Scientist: The starting design is a nanobody against a DUF2158 domain-containing protein from Burkholderiales.

The target sequence is: MSQSARITGPVVYREGDGPNITIPEGPIEFQESEFDVTLSWSEGDTRGVTAIPLSDFHRYLAARAIQVEGQPS

The starting nanobody is: QVQLQESGGGLVQAGGSLRLSCAVSGSTIIPLGVGWYRQAPGKQREFVASIDSDGFTTYRDSVKGRFTISRDNAKNTVYLQMNSLKPEDTAVYYCNALWLIPSSSVNVNSYWGQGTQVTVSS

Here is the predicted structure of the unmutated complex.
């Protein structure tokens, strides 16, 4: 089951050996697994999807680059 | 009950320094992160700096090189050393601490302090 959040600061990911790509600010969905968090978002007519380590997700929460919806800000 | 208490604000001339403290009481659990925010009159509250439980720091671009966030776990206190202060740094500064909710690895609670005024005169 996915949950809603917002990107409110710099969050990046890589596709394979490629460069870091910044996730646009705005709404995202996320789904936790044991070691990773899968993030998904809309970019115009397409969707972005990536998985980041849970530790990276926590770091983004602490930096308020990701804010989970329905929680005090 | 968790409480956050800011201190160290005051009036200082441009180019001066202040050190803010955020003391956290009412919990023995180390927060996932502690951040400083500021709000000037008529403006939205904005992020200034944060430090996570591993000690990783993040800064707003406009304060990088001038402000340093640090943590003393023994005192459960986070500091913001503010150097080379400018009139545009004038604001009420708030600390905010973030914890994972028990039994969750993604959901969080946060708590805010009451704020401390920083005024930088030219």
């Amino acid at each position: 089951m996915s949950q809603s959040a917002r990107i409110t600061g710099p969050v990046v990911y890589r596709e394979g050996d490629g460069p870091n790509i910044t996730i646009p600010e705005g709404p995202i969905e996320f789904q936790e697994s044991e070691f990773d968090v899968t993030l998904s978002w809309s970019e115009g007519d397409t969707r972005g999807v990536t998985a980041i380590p849970l530790s990276d997700f926590h770091r983004y929460l602490a930096a308020r680059a990701i804010q989970v919806e329905g929680q005090p800000s | 009950q968790v409480q956050l208490q800011e201190s160290g604000g005051g009036l200082v001339q441009a180019g001066g320094s202040l050190r803010l403290s955020c003391a956290v009481s009412g919990s023995t659990i180390i927060p996932l992160g502690v951040g400083w925010y500021r709000q000037a009159p008529g403006k939205q509250r904005e992020f200034v700096a944060s430090i996570d439980s591993d000690g990783f720091t993040t800064y707003r671009d406009s304060v990088k090189g001038r402000f340093t966030i640090s943590r003393d776990n023994a005192k459960n206190t986070v500091y913001l050393q503010m150097n080379s202060l400018k009139p545009e740094d004038t604001a009420v500064y708030y600390c905010n601490a973030l914890w994972l909710i028990p039994s969750s690895s993604v959901n969080v609670n946060s708590y805010w302090g009451q704020g401390t005024q920083v005024t930088v005169s030219s």

How does it sit?

Colleague: Every structure and outcome here is computed, with no experimental check. Numbering runs sequentially along each chain, without an antibody scheme.

The binder meets a target helix, with Leu32 of CDR1 against target His58 and Leu61, and Asp52 and Asp54 of CDR2 forming salt bridges to target Arg59. CDR3 touches that helix too, and reaches target Phe30, Glu32, Arg64 and Gln71. The binder's framework Trp112 hydrogen-bonds to the backbone of target Ser73. This design is the initial incumbent, the best so far against which each candidate is judged.

Scientist: Binder Leu32 rests on target His58 and Leu61, Phe56 leans on target Arg59, and Ser110 grazes target Arg64, Pro72 and Ser73. Good or bad for binding: L32F, F56I and S110K together?

Colleague: Bad, by prediction. The candidate has no reliable placement, so its contacts are unknown. Phenylalanine may crowd the helix, but any of the edits could be responsible.

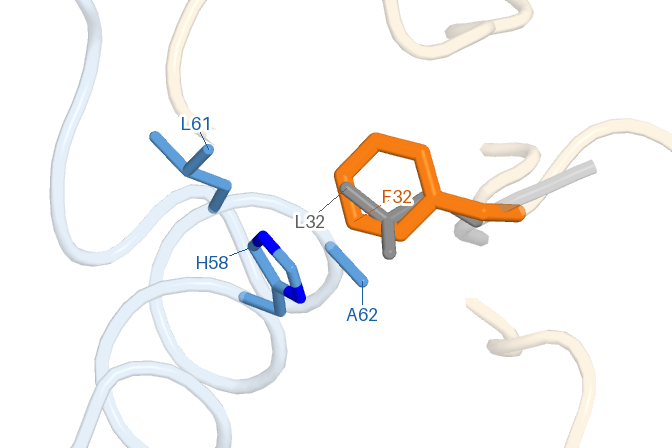
Binder edit L32F, with the old side chain gray, the new one orange, and target His58, Leu61 and Ala62 blue. Throughout, dashed lines are the polar contacts of just the one model drawn; the text goes by what most predictions agree on, which may be fewer bonds.

Scientist: Take L32V, G33A and L98S. Besides Leu32 on the helix, binder Gly33 brushes target Ala62, and Leu98 lies against target Leu61 and Arg64. Should this be considered a downgrade from the incumbent?

Colleague: Yes, a large predicted downgrade, with no dependable pose. Shortening both leucines plausibly uncovers target Leu61, while alanine adds bulk near the helix. These effects cannot be separated here.

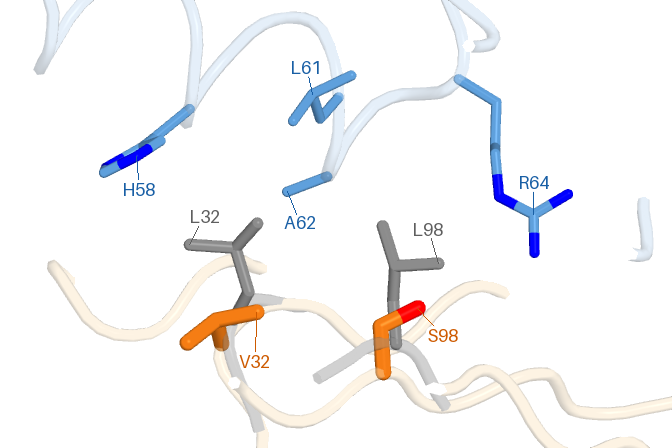
L98S and L32V, overlaid on the incumbent's pose, with target His58, Leu61, Ala62 and Arg64.

Scientist: I'm thinking about D52I, F56Q and V106F. Binder Asp52 and Phe56 both engage target Arg59, and Val106 nestles against target Phe30, Glu32 and Phe57. Worth it?

Colleague: Probably not; binding is predicted to fall, and the docking is uncertain. Target Arg59 may miss its charged and aromatic partners, or phenylalanine may be too large for the valine's site.

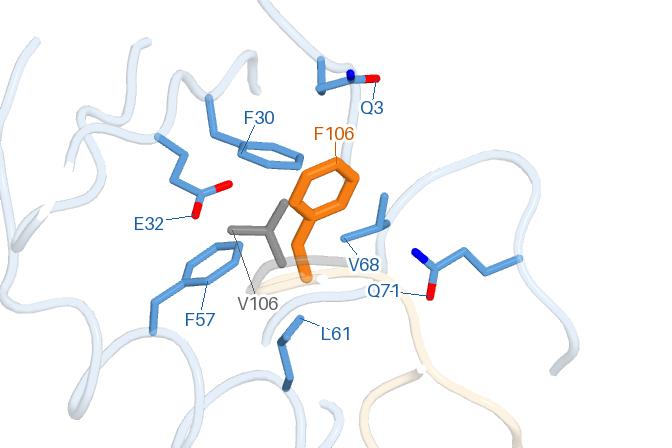
V106F among target Gln3, Phe30, Glu32, Phe57, Leu61, Val68 and Gln71.

Scientist: What's the binding verdict on L98D alone, replacing the leucine against target Leu61 and Arg64?

Colleague: Unfavorable: weaker predicted binding. The aspartate forms a salt bridge with target Arg64, which also picks up binder Tyr37 and Phe47. However, the packing against target Leu61 goes, as does binder Trp112's hydrogen bond. A charge pair apparently does not repay the lost hydrophobic contact.

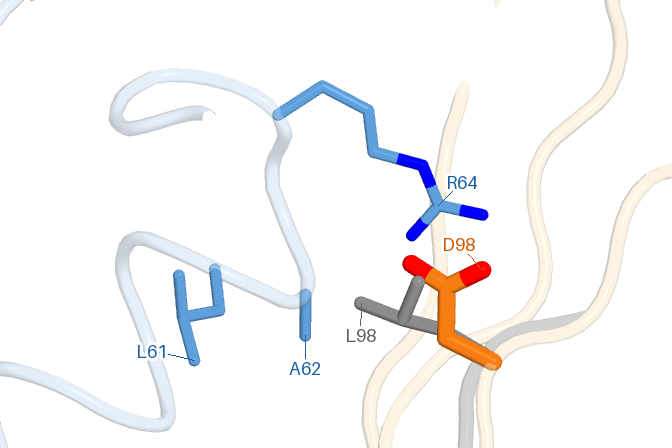
L98D beside target Leu61, Ala62 and Arg64.

Scientist: Binder Ser105 hydrogen-bonds to target Glu32, touches target Leu54 and has a backbone hydrogen bond with target His58. Is S105L good or bad for binding?

Colleague: Neither, in the prediction. Leucine keeps the Leu54 contact and the backbone bond, while the Glu32 bond and binder Trp112's bond disappear. The serine hydroxyl seems dispensable, but the incumbent stays.

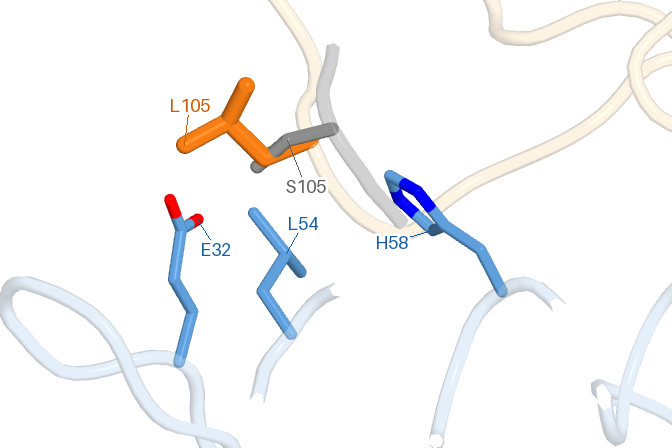
S105L with target Glu32, Leu54 and His58.

Scientist: Consider L32Q, T58V and N107L. Binder Leu32 covers target His58 and Leu61, Thr58 contacts target Ala63, and Asn107 hydrogen-bonds to target Gln71. Is this candidate a downgrade?

Colleague: Yes, a steep one as computed, with no trustworthy pose. Polar glutamine may suit target Leu61 poorly, though the accompanying edits prevent blaming it alone.

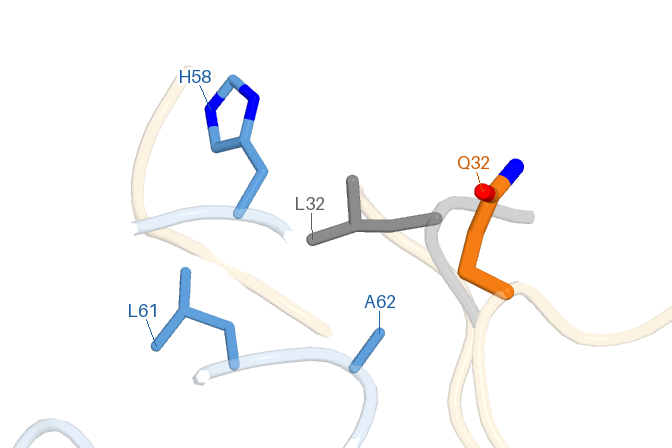
L32Q facing target His58, Leu61 and Ala62.

Scientist: Binder Gly33 only brushes target Ala62. Is G33H worth making?

Colleague: Probably not; predicted binding falls sharply, and no clear pose emerges. Having no side chain may be what lets glycine sit so near the helix, where a histidine ring would need much more room.

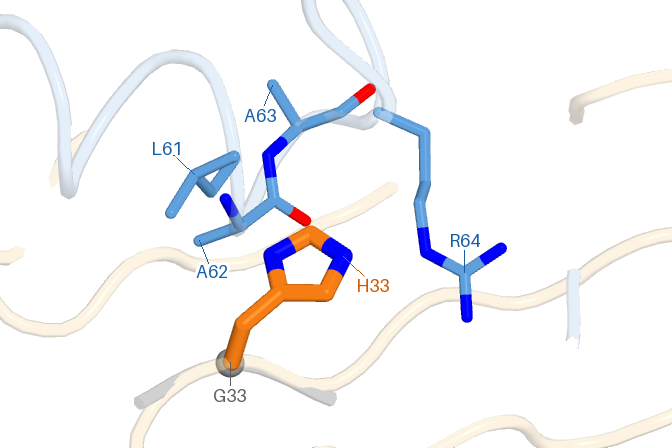
G33H, overlaid on the incumbent's pose, with target Leu61, Ala62, Ala63 and Arg64.

Scientist: Binder Leu100 lies against target His58. What's the verdict on L100T?

Colleague: Unfavorable: binding is expected to weaken. Threonine hardly reaches His58, and binder Trp112's bond is lost. Binder Tyr37 and Ser110 gain contacts with target Arg64, and binder Phe47 with target Ala63, apparently without compensating. The histidine ring probably needs a longer, nonpolar partner.

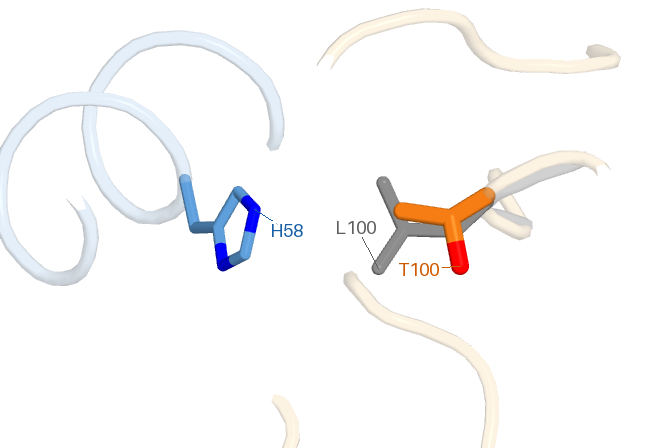
L100T next to target His58.

Scientist: Binder Asp54 pairs with target Arg59, Asn96 hydrogen-bonds to target Arg64, and Ser110 skims target Arg64, Pro72 and Ser73. Good or bad: D54E, N96E and S110Y?

Colleague: Neither, as modelled, so the incumbent stays. Binder Glu96 makes a salt bridge with target Arg64, which binder Tyr37 also touches. Binder Tyr110 and Ser50 hydrogen-bond to the target backbone at Val68 and Ala62, respectively. Meanwhile binder Glu54 has no lasting contact and Trp112 loses its bond, so gains and losses may cancel.

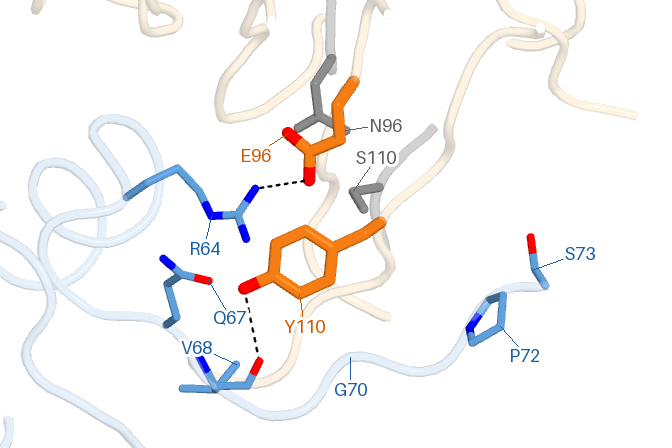
S110Y and N96E with target Arg64, Gln67, Val68, Gly70, Pro72 and Ser73.

Scientist: Binder Val108 makes a backbone hydrogen bond with target Gln71. Should V108K count as a downgrade?

Colleague: Yes, a large predicted one, leaving the pose unresolved. The backbone bond alone doesn't explain this, since lysine could make it too. Perhaps the branched valine helps shape the loop, or a long, charged side chain fits badly here.

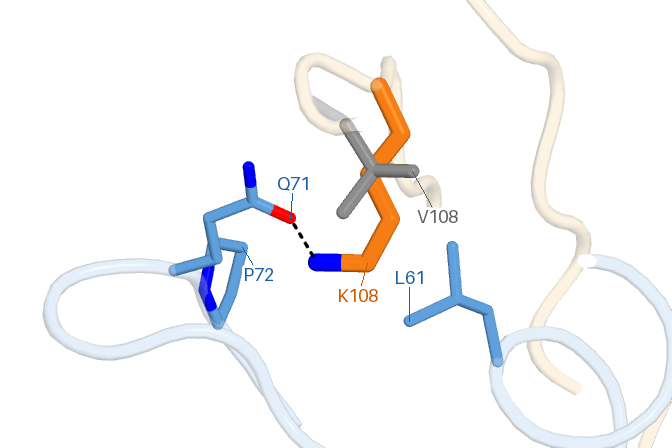
V108K near target Leu61, Gln71 and Pro72.

Scientist: What about L100N, again replacing the leucine on target His58? Worth it?

Colleague: Probably not; weaker binding is predicted, without a reliable pose. Asparagine is nearer leucine's shape than threonine is, but polar. Together, the two results suggest that nonpolar surface matters here.

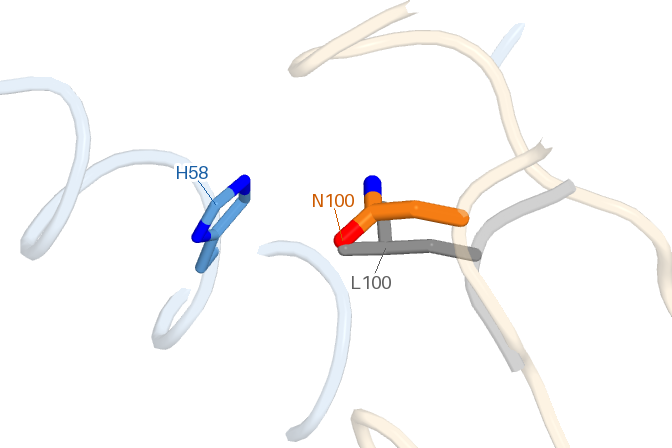
L100N beside target His58.

Scientist: Binder Asn107 hydrogen-bonds to target Gln71. What's the binding verdict on N107Y?

Colleague: Favorable: stronger predicted binding, and this candidate becomes the incumbent. Tyrosine trades that bond for packing across target Val68, Gly70, Gln71 and Pro72, and binder Ile101 also settles against that proline. The broad ring likely gives this stretch of the target more surface to rest on than a small amide does. Binder Trp112's bond goes here too, so it appears inessential.

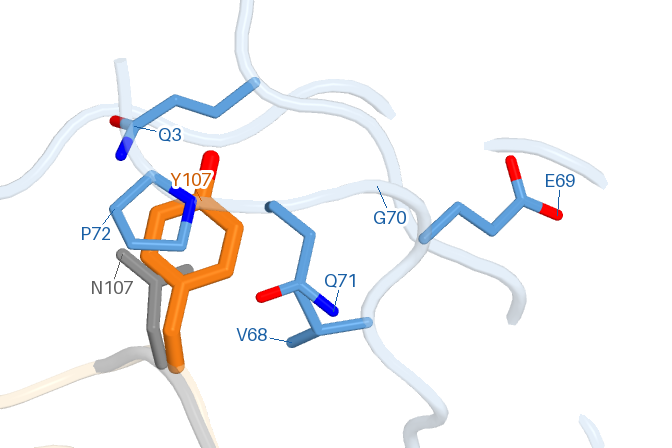
N107Y with target Gln3, Val68, Glu69, Gly70, Gln71 and Pro72.

Scientist: With Tyr107 carried forward, binder Val106 still sits against target Phe30, Glu32 and Phe57. Good or bad for binding: V106L?

Colleague: Bad, by a wide predicted margin. Leucine touches the same residues, and binder Tyr107 slips off target Gly70, which hardly accounts for so large a drop. The site may fit valine closely, so that an extra carbon and different branching displace the loop.

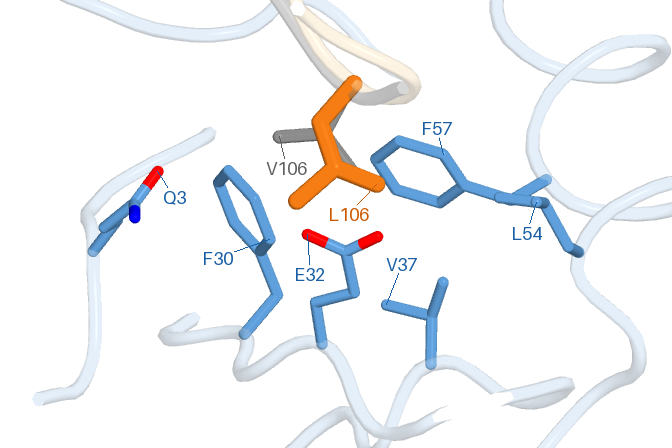
V106L among target Gln3, Phe30, Glu32, Val37, Leu54 and Phe57.

Scientist: In this incumbent, binder Leu98 leans on target Arg64. Would L98M be a downgrade?

Colleague: No, essentially a lateral move in predicted binding, and the incumbent stays. Methionine lies against target Leu61 and Ala62 instead. Unlike aspartate, it preserves hydrophobic bulk, which is probably why it is tolerated.

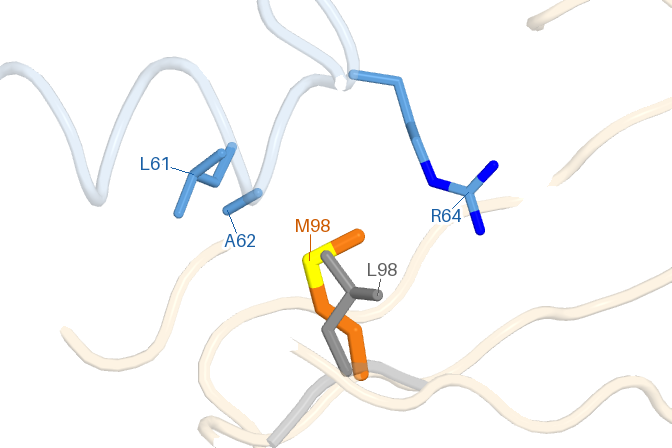
L98M with target Leu61, Ala62 and Arg64.

Scientist: I'm thinking about D52G, S103G and S105N. Binder Asp52 has its salt bridge to target Arg59, Ser103 has no consistent contact, and Ser105 engages target Glu32, Leu54 and His58. Worth it?

Colleague: Probably, yes. A gain in binding is predicted, and all three edits join N107Y in the incumbent. Binder Gly52 just brushes target Ala62, and Gly103 stays clear of the target. Binder Asn105 keeps the Leu54 contact and His58 backbone bond, but not the Glu32 bond. Binder Asp54 now also packs against target Arg59.

The contacts don't readily explain the gain. One aspartate may be enough for that arginine, or the glycines may ease the loops into place, but no edit can be singled out.

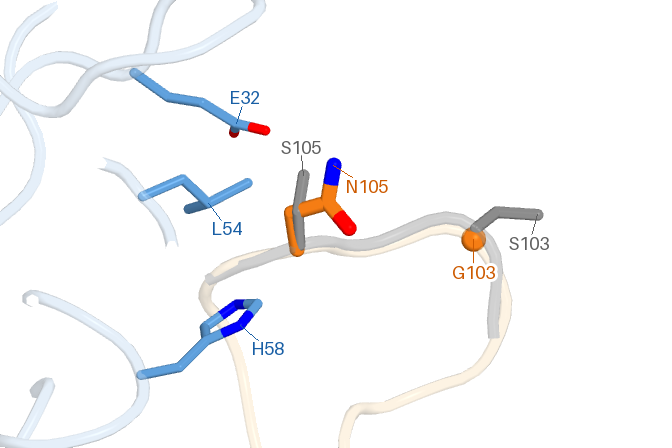
S105N and S103G with target Glu32, Leu54 and His58.

Scientist: Binder Ile29 makes no lasting contact, Leu98 rests on target Arg64, and Ile101 now only grazes target Gln71. What's the verdict on I29T, L98M and I101V?

Colleague: Favorable: stronger computed binding, and all three are kept. Binder Met98 spans target Leu61 and Arg64, while Thr29 stays out of contact and Val101 still grazes target Gln71. The methionine packing may help, but L98M alone is neutral in the earlier incumbent, so the gain could depend on its companions or the changed background.

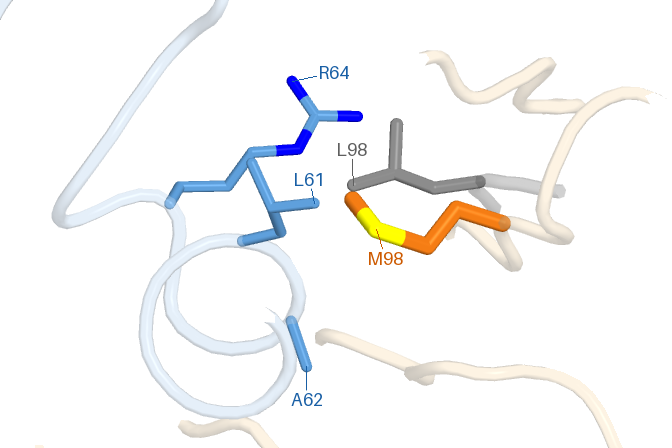
L98M in this candidate, beside target Leu61, Ala62 and Arg64.

Scientist: Which design comes out best overall?

Colleague: That one, carrying I29T, D52G, L98M, I101V, S103G, S105N and N107Y. It is predicted to bind far better than the start, with a confidently modelled interface.

Its sequence is: QVQLQESGGGLVQAGGSLRLSCAVSGSTTIPLGVGWYRQAPGKQREFVASIGSDGFTTYRDSVKGRFTISRDNAKNTVYLQMNSLKPEDTAVYYCNAMWLVPGSNVYVNSYWGQGTQVTVSS

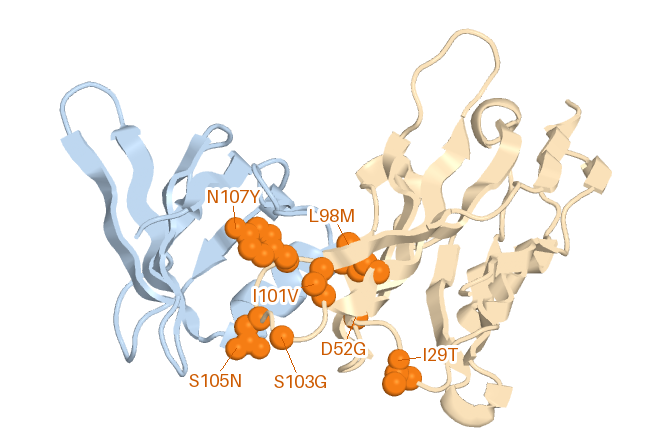
The whole final complex, with the target pale blue, the binder pale orange, and side chains that differ from the start as orange spheres.

Scientist: So what does this target want from a binder?

Colleague: The predictions favor nonpolar cover for target His58 and Leu61, supplied by binder Leu32, Leu100, and methionine or leucine at 98. They favor compact Val106 against target Phe30, Glu32 and Phe57. The clearest single gain comes from binder Tyr107, which ends up against target Val68, Gln71 and Pro72 and hydrogen-bonded to target Gln3.

Around that packing, binder Asp54 and Phe56 hold target Arg59, and binder Asn96 bonds to target Arg64. Binder positions 105 and 108 supply backbone hydrogen bonds, with 105 accepting varied side chains.

In the binder, the predictions argue against bulk at 33, aspartate at 98, small polar residues at 100, enlargement at 106 and lysine at 108. Replacing Leu32 also looks risky, though that evidence comes only from combined edits. Overall, they favor well-fitted packing over additional salt bridges or side-chain hydrogen bonds.